Fitting a helical minibinder to an ankyrin repeat protein

The target, an ankyrin repeat domain-containing protein from Candidatus Berkiella cookevillensis, poses a problem of mixed chemistry. Its aromatic and aliphatic side chains lie among charged ones, so a binder has to cover greasy surface without stranding charges away from water.

Target sequence: MNRLLEFPAVAREVANNKNSALLWAAHSGHFDIVKRFLEFPEVADEITSWYNDALRLADNNRHLDIVELLQKFNIERAAVSEESLKNY

Starting binder, 93 residues: SFSPTMRRVLRNMRRLLKVVKRAKKAGAFNPELEPEVRLLLEAMKAAAEDILEEAEEKKKKGEDDDDDDDLLDLAEEIKDLVEDFRDILKDAS

Backbone model:
């Protein structure tokens, strides 16, 4: 039995499910869950993979608190990226 | 009533829970993933509860749909699997 392959499979499935869980939370109005996902640095690094879908799902389901949270997150992320470019 | 995208999300969550369960049983769990696994488990429980709550609402209105039966079975399975992990993840202090 090759138990070491299960470690990579866990890490892979965690990575694969992170965006799906975020999208579900945005769709269903789970504000605190969305906010907690946004606290992981890798979520900001992957923003292009989930942001438009999450925003659309929250907006379509009238979760305005989540829409505002996502828009604020994106603005703050863009500001940090701009500062990084200036310092390079 | 439940979109294909949401059904795919639940199937992906079930796969993760089964892989994590096998890893824990085999002693191969990666501690660095624990904070993300905790949040994922909360999100999965919330998703299962959303689906079961919506199914109750549809039944109350007489709008239930046989096409949803496999999804409801999946939601119950996810909820049970999350319960199996609660004590393990709580003791990570």
């Amino acid at each position: 039995m090759n138990r070491l392959l299960e470690f990579p499979a866990v890490a892979r499935e965690v990575a694969n499910n992170k965006n799906s869980a975020l999208l579900w939370a945005a769709h269903s109005g789970h504000f605190d869950i969305v906010k907690r996902f946004l606290e992981f640095p890798e979520v900001a690094d992957e923003i292009t993979s989930w942001y438009n879908d999450a925003l659309r799902l929250a907006d379509n389901n009238r979760h305005l608190d989540i829409v505002e949270l996502l828009q604020k997150f994106n603005i703050e992320r863009a500001a940090v990226s701009e500062e990084s470019l200036k310092n390079y | 009533s439940f979109s294909p995208t949401m059904r795919r999300v639940l199937r992906n969550m079930r796969r993760l829970l089964k892989v994590v369960k096998r890893a824990k049983k085999a002693g191969a769990f990666n501690p660095e993933l624990e904070p993300e696994v905790r949040l994922l488990l909360e999100a999965m429980k919330a998703a299962a509860e959303d689906i079961l709550e919506e199914a109750e609402e549809k039944k109350k209105k007489g709008e239930d749909d046989d096409d949803d039966d496999d999804l409801l079975d999946l939601a119950e399975e996810i909820k049970d699997l999350v319960e199996d992990f609660r004590d393990i993840l709580k003791d990570a202090s």

All structures and binding effects here come from evaluating computer models, and none is measured. Each step makes two substitutions in the parent sequence, the best binder so far, so neither can take sole credit or blame.

1. Problem: Does the L40I/A47S variant bind less well than the parent sequence? Solution: No, it is predicted to bind better, and both substitutions carry forward. On helix 2, Ile40 keeps target Phe37 and trades Val14 and Asn17 for Lys18. Ser47 still lies against target Trp24 but adds a hydrogen bond to it, which alanine's side chain cannot make.

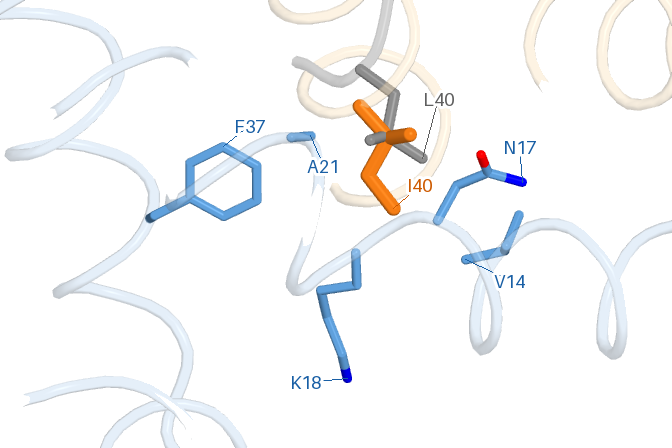
L40I beside target Val14, Asn17, Lys18 and Phe37, with the old side chain gray, the new one orange and target residues blue. Throughout, dashed lines are the polar contacts of just the one model drawn; the text counts only contacts that most of the models share.

2. Problem: Does A26T with L33I reduce binding? Solution: Yes, the model says it does. Thr26 on helix 1 loses alanine's faint contact with target Arg3, which Ile33 on helix 2 now reaches. Binder Met44 also leaves target Ala21, perhaps a greater loss than Ile33 repays.

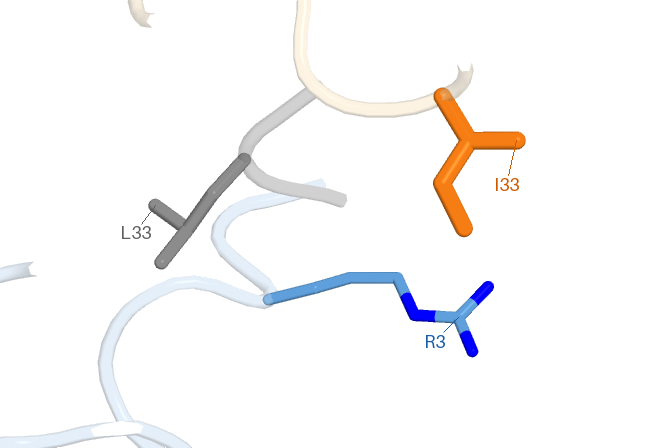
L33I near target Arg3, with the old binder overlaid on the new pose.

3. Problem: Is G27Q with M44F beneficial, detrimental or neutral? Solution: Detrimental, by prediction. Gln27, in a loop, finds no lasting partner. Phe44 touches target Ala21 as methionine did, so its rigid ring seems to buy nothing, and binder Pro35 loses target Phe40.

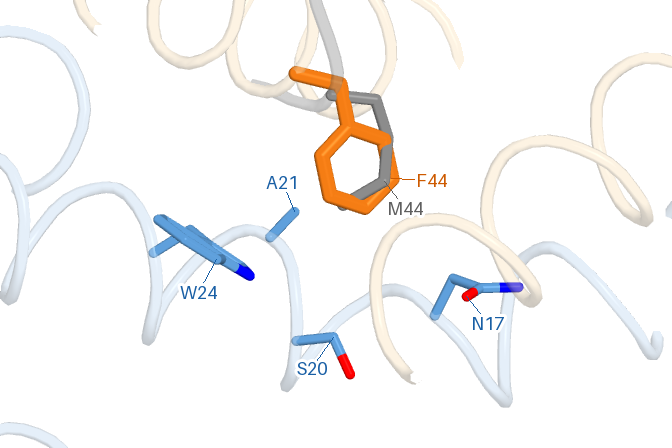
M44F among target Asn17, Ser20, Ala21 and Trp24.

4. Problem: Does the E36N/A43G variant bind less well? Solution: Yes, far less well in the prediction. In the parent sequence, Glu36 forms a salt bridge with target Lys18, and Ala43 rests against target Ala21 and Phe37. The variant cannot be placed reliably, but removing that charge and a helix-favoring methyl group could undermine helix 2.

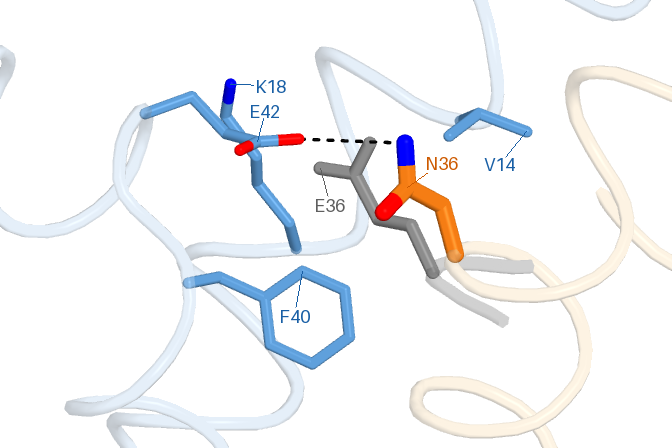
E36N near target Val14, Lys18, Phe40 and Glu42.

5. Problem: Does P35I with E36K reduce binding? Solution: Yes, predicted binding falls. Ile35 only grazes target Phe40, which proline lay against. Lys36 turns a repulsion from target Glu42 into a salt bridge but gives up the one to Lys18, possibly the more valuable partner.

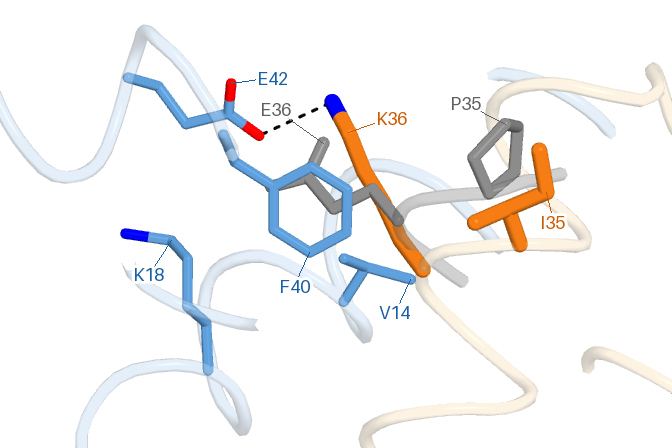
E36K and P35I near target Val14, Lys18, Phe40 and Glu42.

6. Problem: Which label fits A26K with L39E: beneficial, detrimental or neutral? Solution: Beneficial in the model, and this variant becomes the parent sequence. Lys26 reaches target Glu6 for a salt bridge, while Glu39 largely gives up leucine's contacts with target Arg36, Phe37 and Phe40. Binder Arg8 also pairs with target Asp53, and binder Met6 gains His27 and Leu57. These helix 1 gains may outweigh the losses on helix 2.

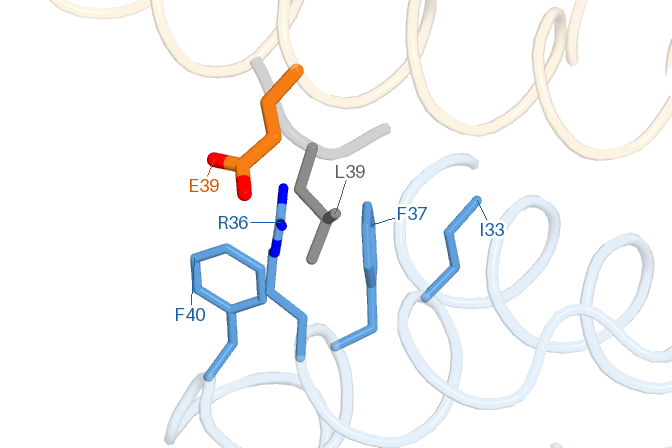
L39E beside target Ile33, Arg36, Phe37 and Phe40.

7. Problem: Does the T5F/M44I variant bind less well? Solution: Yes, the predicted loss is large. Phe5 leaves target Asp53 for Leu23, Trp24 and His27. Ile44 touches only target Asn17, whereas methionine now spans Ser20, Ala21 and Trp24. The binder shifts and its Arg8 salt bridge breaks, suggesting that the new shapes fit poorly.

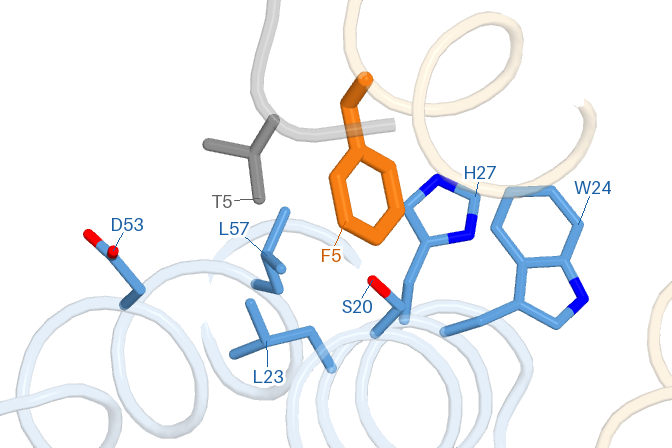
T5F among target Leu23, Trp24, His27 and Asp53.

8. Problem: Does R22E with D50N reduce binding? Solution: Yes, sharply in the model. Arg22 lay against target Glu6, and its replacement loses that contact, plausibly through like-charge repulsion. Asn50 on helix 2 adds hydrogen bonds to target His30 and the Ser28 backbone, but binder Phe29 and Leu33 both lose target Val10.

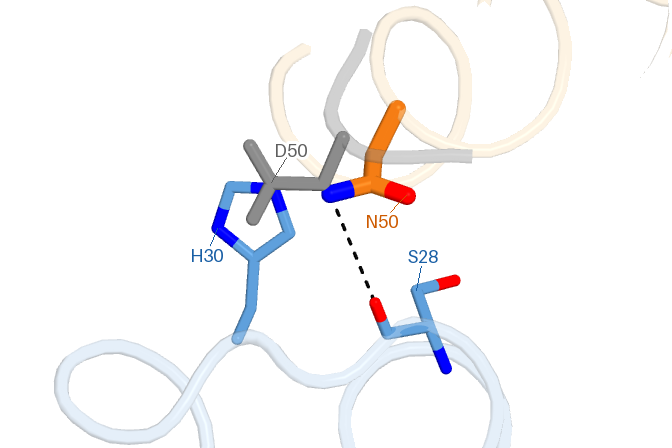
D50N beside target Ser28 and His30.

9. Problem: Is N12Q with V19L beneficial, detrimental or neutral? Solution: Strongly detrimental, as computed. Both helix 1 side chains grow by one carbon. Gln12 preserves the hydrogen bonds to target Asn17 and Ser20, while Leu19 keeps target Glu13 but loses Val10. Valine may fit better, though the contacts hardly explain so large a drop.

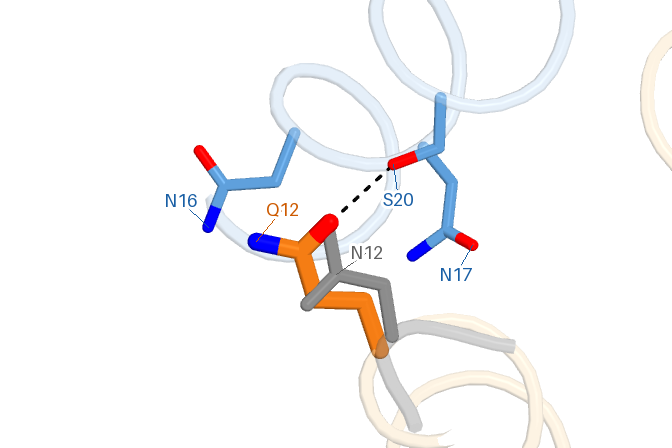
N12Q beside target Asn16, Asn17 and Ser20.

10. Problem: Does the L33E/L71Y variant bind less well? Solution: Yes, it is expected to. Leu33 covered target Val10 and Ala11, and Leu71 on helix 3 met target Trp24 and His27. Neither replacement holds a contact. A carboxylate probably suits the first, nonpolar patch poorly, and tyrosine may be too bulky for the second.

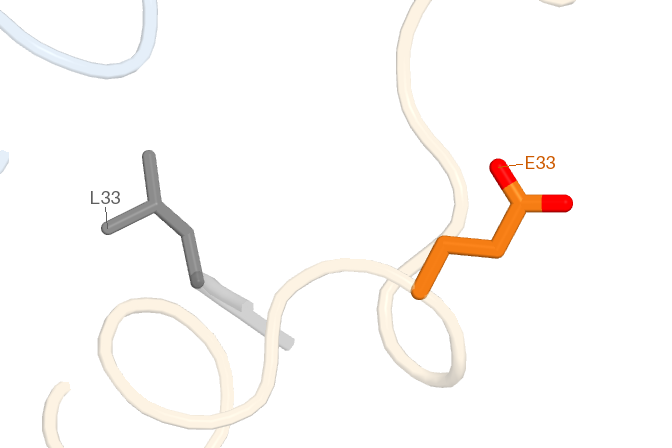
L33E, with the old binder overlaid on the new pose and no target residue close enough to draw.

11. Problem: Does M13V with E36V reduce binding? Solution: Yes, modelled binding weakens. Val13 retains the backbone hydrogen bond to target Asn17. Short, uncharged Val36 only brushes target Val14 and Lys18, so the lost salt bridge is a likely cost.

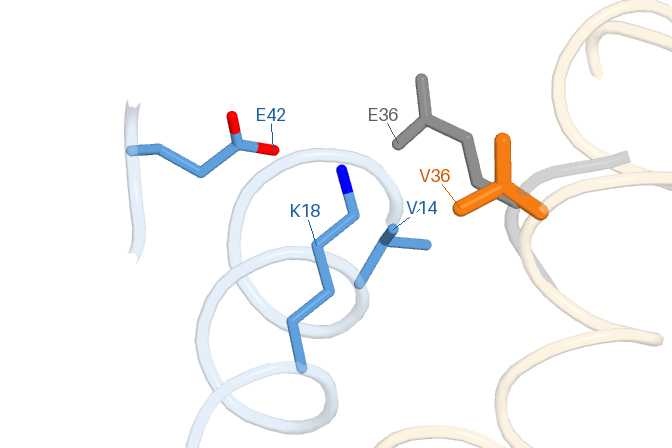
E36V near target Val14, Lys18 and Glu42.

12. Problem: Is E39R with A43G beneficial, detrimental or neutral? Solution: Very detrimental, by prediction. The model finds no trustworthy arrangement, so any reason is tentative. Arg39 would bring positive charge near target Arg36, and glycine removes the methyl group that meets target Ile33 and Phe37.

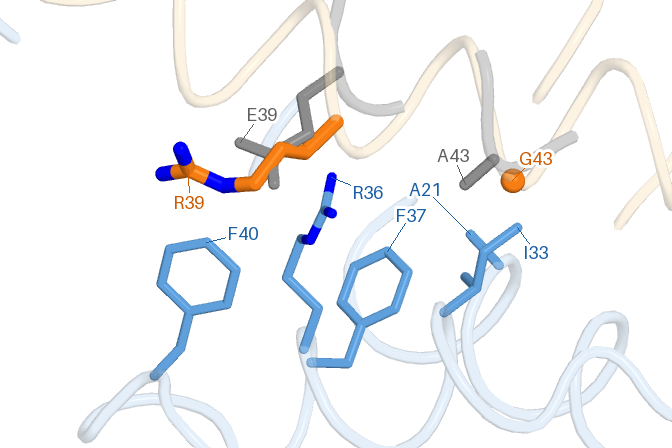
E39R and A43G near target Ile33, Arg36, Phe37 and Phe40.

13. Problem: Does the R15E/N30S variant bind less well? Solution: Yes, according to the model. Reversing the charge at binder position 15 ends its salt bridge with target Glu13 and probably invites repulsion. In the loop, the smaller Ser30 loses asparagine's contact with target Phe7.

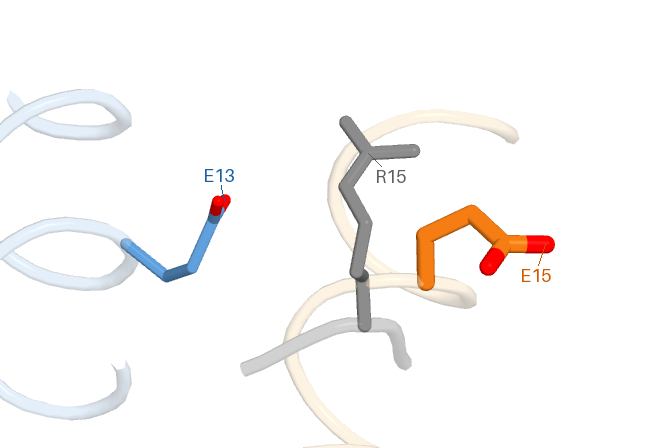
R15E beside target Glu13.

14. Problem: Does V9E with A75V reduce binding? Solution: Yes, predicted binding drops steeply. Glu9 on helix 1 adds a hydrogen bond to target Ser20, but brings a charge against Leu23 and Trp24, where shedding water may be costly. On helix 3, Val75 loses alanine's contact with target Trp24.

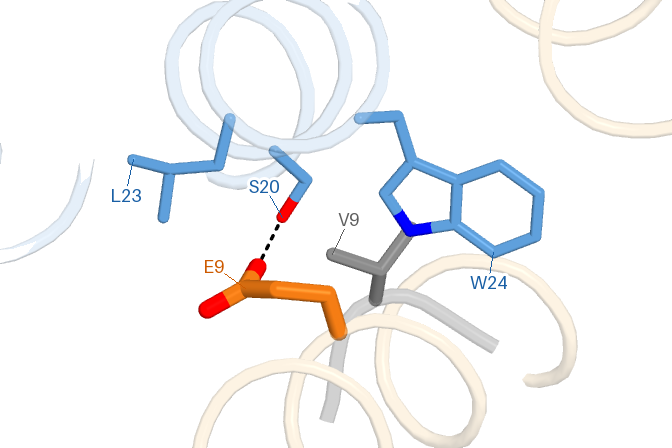
V9E among target Ser20, Leu23 and Trp24.

15. Problem: Is L33A with E36H beneficial, detrimental or neutral? Solution: The computed effect is detrimental. Ala33 seems too short to cover target Val10 and Ala11, and merely skims Phe7. His36 meets target Phe40 but forfeits the salt bridge to Lys18.

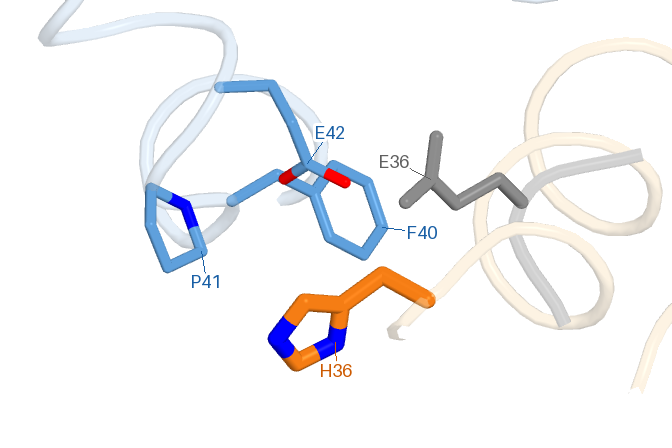
E36H near target Phe40, Pro41 and Glu42, with the old binder overlaid on the new pose.

16. Problem: Does the L33M/M44L variant bind less well? Solution: Yes, much less well in the model. Met33 loses target Val10 and Ala11, while Leu44 keeps only Ala21 of methionine's three partners. Binder Ser47 also loses its hydrogen bond to target Ser28. Both substitutions stay hydrophobic, so shape appears to matter.

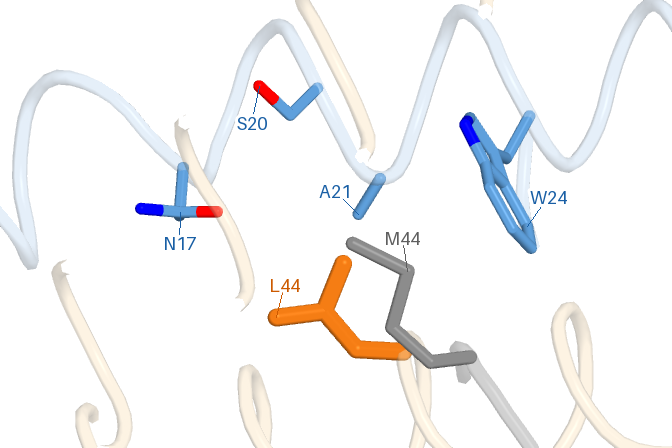
M44L among target Asn17, Ser20, Ala21 and Trp24.

17. Problem: Does N30L with D50N reduce binding? Solution: Yes, the predicted reduction is large. Leu30 contacts target Leu4 instead of Phe7. Asn50 again hydrogen-bonds to target Ser28 and His30, and binder Phe29 and Leu33 again lose target Val10. The repeat hints that those bonds come at the expense of distant packing.

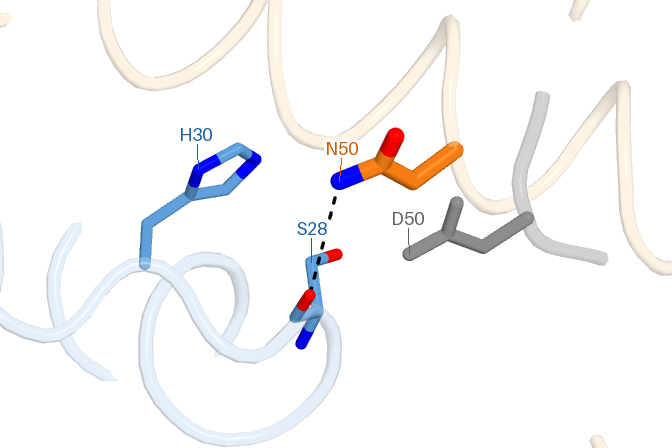
D50N beside target Ser28 and His30, with the old binder overlaid on the new pose.

The best design comes from step 6 and carries A26K, L39E, L40I and A47S. It is predicted to bind far better than the start, with a confidently modelled interface.

Final sequence: SFSPTMRRVLRNMRRLLKVVKRAKKKGAFNPELEPEVREILEAMKASAEDILEEAEEKKKKGEDDDDDDDLLDLAEEIKDLVEDFRDILKDAS

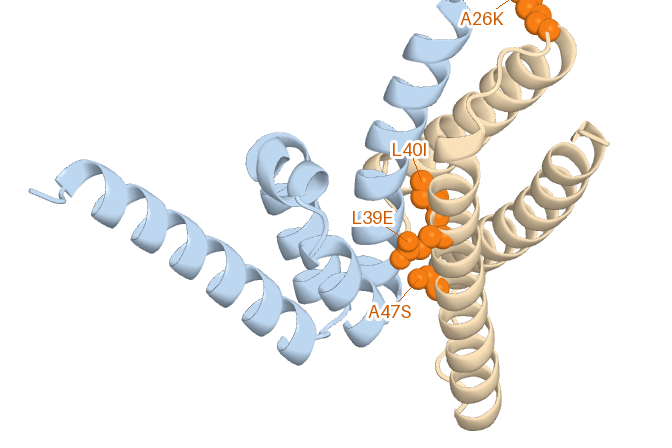
The final complex, with the target pale blue, the binder pale orange and side chains that differ from the start as orange spheres.

What does this target want? The predictions favor a nonpolar cradle for its Trp24, including binder Met6, Met44, Ile51, Leu71 and Ala75, with Ser47 hydrogen-bonding to target Ser28 alongside. They favor small Ala43 and branched Ile40 against target Phe37, and Val19 and Leu33 over target Val10.

The favored design also matches charges. Binder Arg8, Arg15 and Lys26 pair with target Asp53, Glu13 and Glu6, binder Arg22 lies near that same Glu6, and binder Glu36 pairs with target Lys18.

With the caveat that every substitution is tested in a pair, the models argue against reversing those charges, replacing binder Leu33, Glu36 or Met44, or introducing Glu9, Gly43 or Asn50. An extra hydrogen bond does not guarantee better predicted binding, particularly when packing is lost elsewhere.